Edits to a minibinder against a CueP family protein

The starting design is a 73-residue minibinder with three helices, set against surface loops of a CueP family metal-binding protein from Bacillaceae. All structures and outcomes here are computational predictions, not experimental measurements.

Target sequence: MLRKWIVLLTMSCMIGLIGCSNEETSLSDEEVKTMIHEYSTDQLEATSASVNANQLIVEKDNETMAYDLPEEEFFLSIAPFQNATHPCTYHSLTGCQSELTDTTFDVYIEDADGNIIVNKEMTSFNNGFIDIWLPRNEKFYVTISYQDKEAKAELSTFDDDPTCITTMQLL

Starting binder sequence: QEYDPPTSPEALRQDRRQLRRVLKRIGENGGSYAEPFRKFIDVDVDELSDDEFRELLRDYYREYLRWLRRQRR

In silico complex, binder last:
């Protein structure tokens, strides 16, 4: 009688989760807002730091980190321009540049119901952008004024909307 | 500083729309400020592959940064 070979296949594919290199990090709302401000003002450095509708994405030391934004607020960065602009969908805190740096604008924002959300002066950073946190999943009417010129836009804060607005020309 | 365009198809579609609008406005306004951007105005951005469009964005942003530096003196 022939005995069958018993192949002991110790299939211990107990390989650790080596593929978990792209870590998502949970910060408080205040911590992520502070990080965004610090990247925008060159207080933090990275290969790149950008903000889409839902996350801050940081590339540093050949690693990519993602930080969730506040659940109820949308990050919007606006660079009003007079002469020339560039396309921008997701704002790069470290890379986006525009014309009107360190410039004070009158900023007026209404929601779709006519409530005034913003009505104040705002000064652009040295990159030419102003940063605004707005309620998510809404439509807004934005008016920005400078030196007797205006720019108007209808903006929205849904998951697929741009965080970078470079299309508002002062006329 | 080098612009790093998005790799997401959705973000690239939005960037195509934005660049079309930007170049249309530059072409309509004309004048001396349009001159550095003239080589981009007639490009059909919708006919470019994603890789070709990303290269166009890099080229456009390089010209834009040069233009910004000239304005600031």
């Amino acid at each position: 009688m022939l005995r069958k070979w018993i192949v002991l296949l110790t299939m211990s594919c107990m390989i650790g989760l080596i593929g978990c290199s792209n870590e998502e990090t949970s910060l408080s709302d205040e911590e992520v807002k502070t990080m965004i401000h610090e990247y925008s003002t060159d207080q933090l450095e990275a290969t790149s730091a950008s903000v889409n509708a839902n996350q801050l994405i940081v590339e540093k030391d050949n690693e990519t980190m993602a930080y969730d934004l506040p659940e109820e607020e949308f990050f919007l960065s606006i660079a009003p321009f007079q002469n020339a602009t560039h396309p921008c969908t997701y704002h790069s805190l470290t890379g986006c540049q525009s014309e009107l740096t360190d410039t004070t604008f009158d900023v007026y924002i209404e929601d779709a119901d006519g409530n005034i959300i913003v009505n104040k002066e705002m000064t652009s950073f040295n990159n030419g952008f102003i940063d605004i946190w707005l309620p998510r999943n809404e439509k807004f009417y934005v008016t920005i004024s400078y030196q007797d010129k205006e720019a108007k836009a209808e903006l929205s804060t849904f998951d697929d909307d741009p965080t970078c607005i470079t299309t508002m020309q002062l006329l | 500083q080098e612009y790093d365009p998005p790799t997401s198809p959705e973000a690239l579609r939005q960037d195509r729309r934005q660049l079309r609008r930007v170049l249309k406005r530059i072409g309509e306004n004309g004048g001396s400020y349009a001159e550095p951007f003239r080589k981009f105005i007639d490009v059909d951005v919708d006919e470019l592959s994603d890789d070709e469009f990303r290269e166009l964005l890099r080229d456009y942003y390089r010209e834009y940064l040069r233009w910004l530096r000239r304005q600031r003196r």

Binder helix 1 runs along target T85 to Y90, helix 2 meets target N83 and A84, and helix 3 lies across target A84 to P87 and G95 to E99. Every residue named with a number above 73 belongs to the target, and the rest to the binder. Each variant is built on and compared with the baseline, the best design so far.

(1) V22E replaces a helix 1 valine that rests against target T85. The modelled interface improves greatly, and this variant becomes the baseline. E22 keeps the contact and adds a hydrogen bond to the T85 backbone. Nearby, binder A11 gains contact with T89, D15 with P87, and R25 with F81. Loops often leave backbone groups exposed, and a glutamate that can bond to one probably seats the helix better than a nonpolar valine.

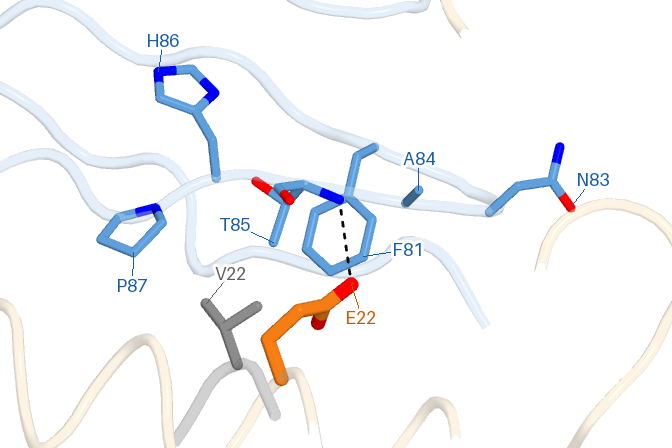
V22E beside target F81 and N83 to P87, with the old side chain gray, the new one orange and target residues blue. In every panel, a dashed line is a polar contact in that particular model; the text follows the consensus of the predictions, so the two can differ.

(2) E10R and W67Y come together. E10, in helix 1, sits near the like charge of target D160, while W67, in helix 3, lies against N83, A84 and E99. The pair is predicted to be helpful, and both edits enter the baseline. R10 touches D160, and Y67 gives up N83 but keeps the other contacts and hydrogen-bonds to E99. Both suit acidic neighbors, one removing a repulsion and the other offering a hydroxyl, but their contributions cannot be separated.

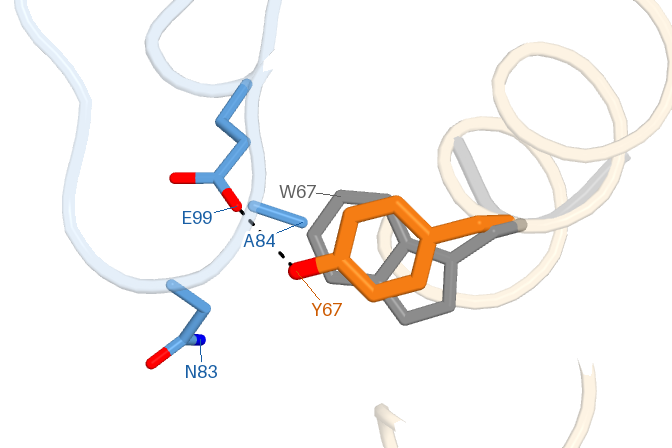
W67Y with target N83, A84 and E99.

(3) L19A shortens a helix 1 leucine that leans on target P87. The modelled interface is essentially unchanged, and L19 stays. Alanine only grazes the proline, which other binder residues may already cover adequately.

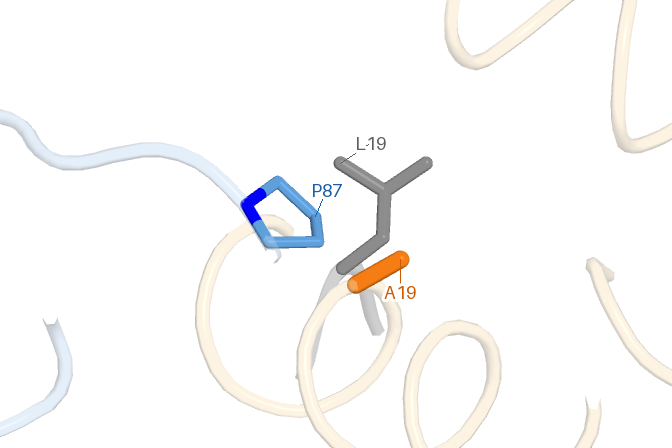
L19A with target P87.

(4) R10Q removes the positive charge from the side chain touching target D160. The edit is predicted to be harmless but no help, so R10 remains. Q10 still touches D160 and hydrogen-bonds to its backbone, suggesting that a neutral polar residue can serve here.

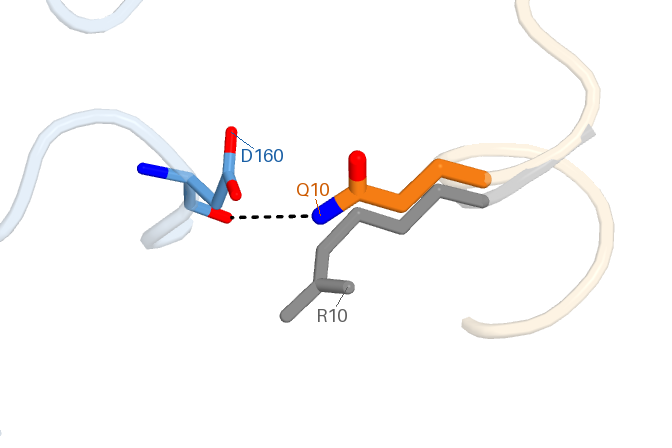
R10Q with target D160.

(5) R25F replaces a helix 1 arginine that contacts target F81 and Q169 and hydrogen-bonds to the N83 backbone. The modelled interface deteriorates sharply, and the edit is dropped. F25 retains only Q169. The binder's E22–T85 and Y64–S98 hydrogen bonds and its Q14–P162 contact also disappear, although Y3 gains a bond to the P87 backbone and Q18 one to T166. A rigid ring with no hydrogen-bond donor probably fits poorly where the flexible arginine reached, unsettling contacts farther away.

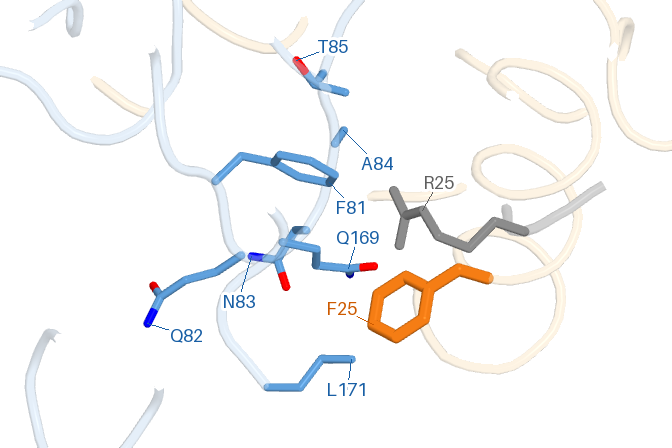
R25F with nearby target residues including F81, N83 and Q169.

(6) D15V and Y64K alter helices 1 and 3. D15 touches target P87 and hydrogen-bonds to T89; Y64 lies along A84, T85, H86 and S98, bonding to S98 and the A84 backbone. Together the edits are predicted to be very harmful, and neither is kept. The binder adopts a different pose, in which V15 touches only P87, while K64 bonds to the backbones of C88 and C164 and contacts P162 and T167. Losing a polar anchor, a broad aromatic surface, or both could explain the shift.

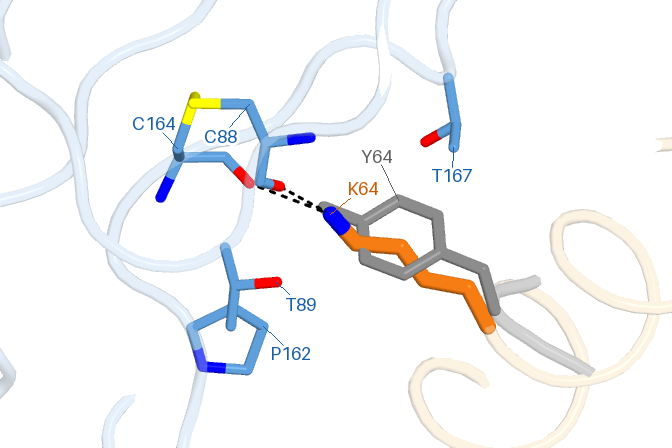
Y64K near target C88, T89, P162, C164 and T167, with the old binder laid onto the new pose.

(7) D15E lengthens the aspartate that touches target P87 and bonds to T89. The modelled interface improves, and E15 joins the baseline. It keeps those contacts, reaches C88 and adds a hydrogen bond to the T89 backbone. Elsewhere, binder Y3 gains a bond to the P87 backbone, and Q14 loses P162. The extra methylene probably lets the carboxylate engage the loop more fully.

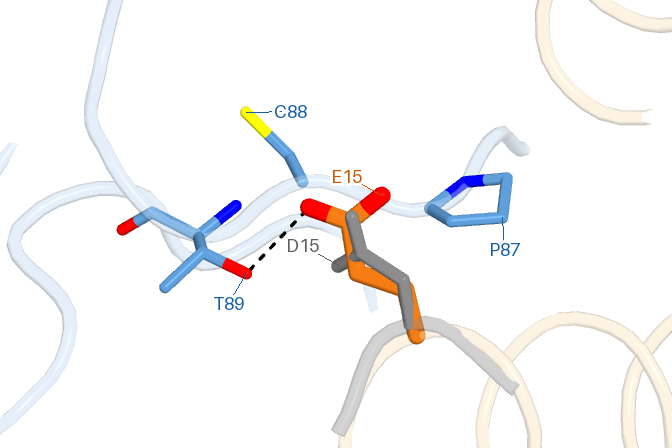
D15E with target P87, C88 and T89.

(8) N29E puts a charge at a helix 1 position with no persistent target contact. Predicted binding hardly moves, and the baseline stands. E29 merely brushes target Q169, apparently too peripheral a contact to matter.

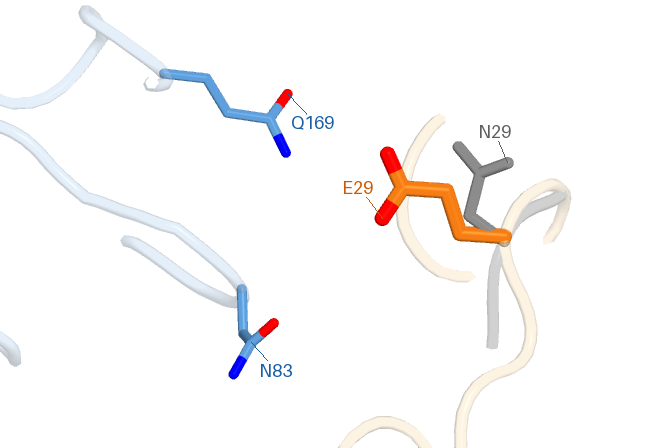
N29E with target N83 and Q169.

(9) Q14R replaces a helix 1 glutamine that hydrogen-bonds to target T89. The edit is predicted to be neutral and is not adopted. R14 preserves the bond and reaches P162, an addition that seems to count for little.

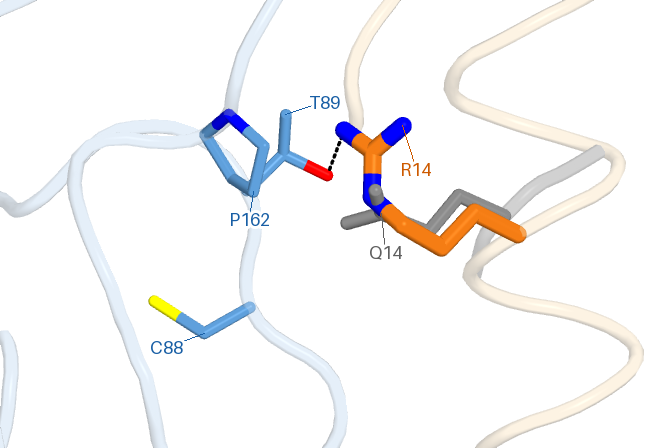
Q14R with target C88, T89 and P162.

(10) F37W and R72D are made together. F37, in helix 2, contacts target A84, and R72, at the end of helix 3, skims Q97, S98, T101 and N126. The modelled interface holds level, and neither edit is carried forward. W37 still meets A84, while D72 has no lasting contact; the binder's R25–F81 and Y33–A84 contacts also lapse. The lost contacts may be minor, though opposing effects of the two edits cannot be excluded.

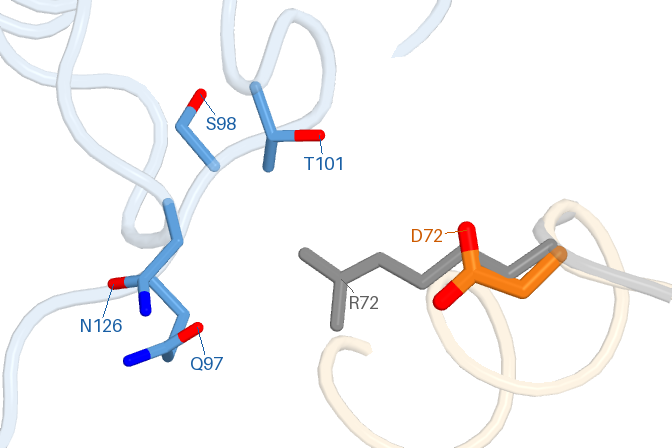
R72D with target Q97, S98, T101 and N126.

(11) D59E extends a helix 3 aspartate that does not engage the target. No real change in binding is predicted, so D59 stays. The glutamate likewise stays clear of the target and carries the same charge.

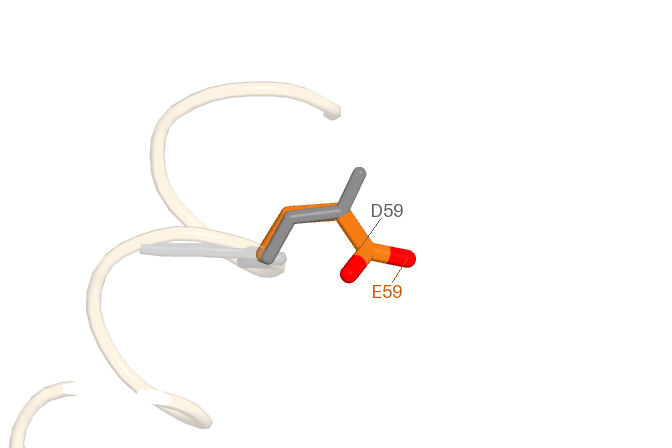
D59E, with no target residue close enough to be drawn.

(12) L65E replaces a helix 3 leucine lying against target Q97. The edit is predicted to be harmless, without earning a place in the baseline. E65 loses that contact, while binder Q1 gains a hydrogen bond to T94. Either the leucine contributes little or the new bond compensates.

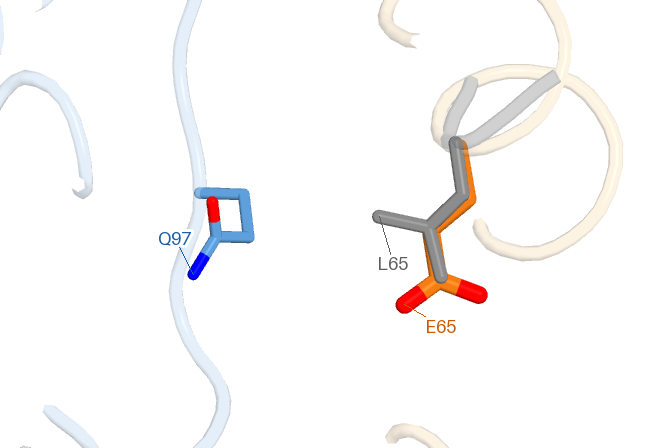
L65E with target Q97.

(13) R10Q returns on the baseline containing E15, where R10 both touches target D160 and forms a salt bridge with it. Again the modelled interface is about the same, and R10 is retained. This time Q10 makes no consistent target contact, so the salt bridge appears dispensable.

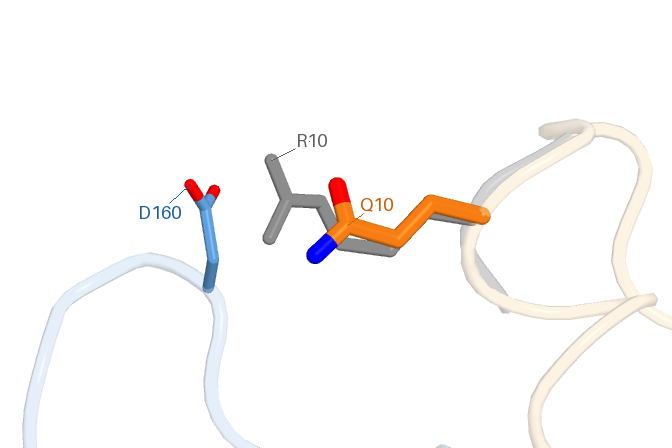
R10Q on the updated baseline, with target D160.

(14) Y3H and Y33E replace two tyrosines. Y3, in the N-terminal loop, bonds to the target P87 backbone; Y33, in helix 2, contacts N83 and A84 and bonds to the N83 backbone. The pair is predicted to make little difference and is set aside. H3 lies against H86 and C96, E33 disengages, and binder Q14 gains a bond to the C88 backbone. The gains may offset the losses, but neither edit is tested alone.

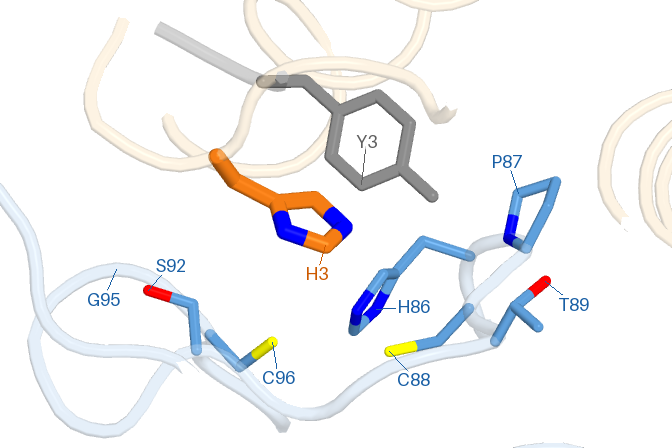
Y3H with nearby target residues including H86, P87 and C96.

(15) Q14Y puts a ring in place of the glutamine bonded to target T89. The modelled interface neither improves nor deteriorates appreciably, leaving Q14 in place. Y14 trades the bond for contact with T89 and P162. Taken with Q14R, this suggests a tolerant position.

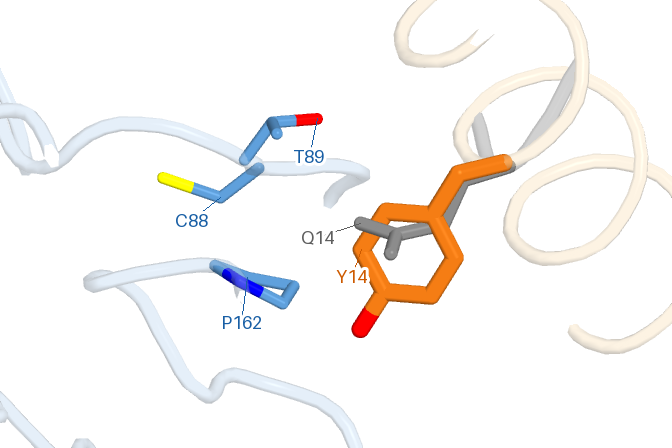
Q14Y with target C88, T89 and P162.

(16) Y64F removes the hydroxyl from the tyrosine that spans target A84, T85, H86 and S98 and bonds to S98 and the A84 backbone. The edit is predicted to be harmless, though no better, and Y64 stays. F64 loses the hydrogen bonds but covers the same residues, suggesting that the ring matters more than the hydroxyl.

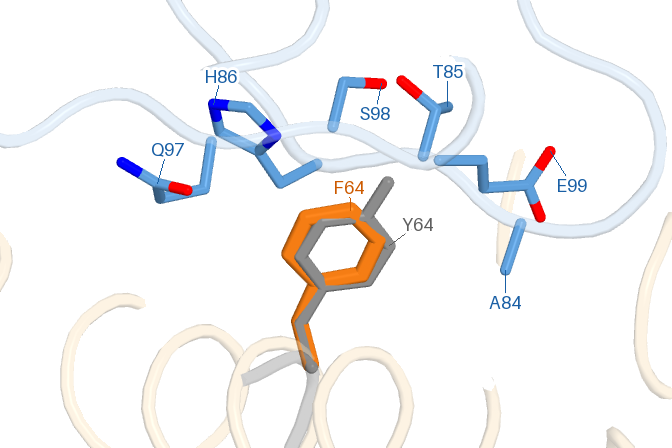
Y64F with target A84 to H86 and Q97 to E99.

The best design overall is variant 7, carrying E10R, D15E, V22E and W67Y. Its interface is modelled with confidence and is predicted to be far better than that of the starting design.

Final binder sequence: QEYDPPTSPRALRQERRQLRRELKRIGENGGSYAEPFRKFIDVDVDELSDDEFRELLRDYYREYLRYLRRQRR

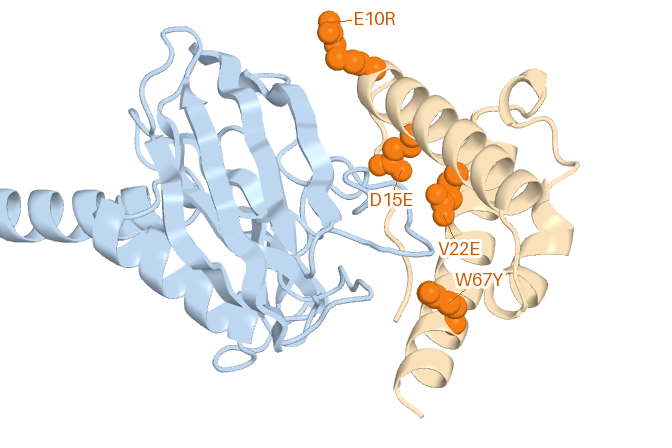
The final complex, with the target pale blue, the binder pale orange and side chains that differ from the start as orange spheres.

Against this target, the predictions favor polar side chains on helix 1 that are long enough to reach the exposed backbone of the T85 to T89 loop. The clearest gains come from glutamate at binder position 22, facing T85, and at 15, facing T89. Arginine at 25, near F81 and Q169, is strongly preferred to phenylalanine. On helix 3, an aromatic ring at 64, either tyrosine or phenylalanine, covers A84 to H86, alongside the untested Y60 and Y61. Arginine at 10 and tyrosine at 67 are favored as a pair, although glutamine does about as well at 10. Positions 14, 19, 29, 59 and 65 tolerate the replacements tried, with no predicted gain. The changes to avoid are phenylalanine at 25 and the combination of valine at 15 with lysine at 64.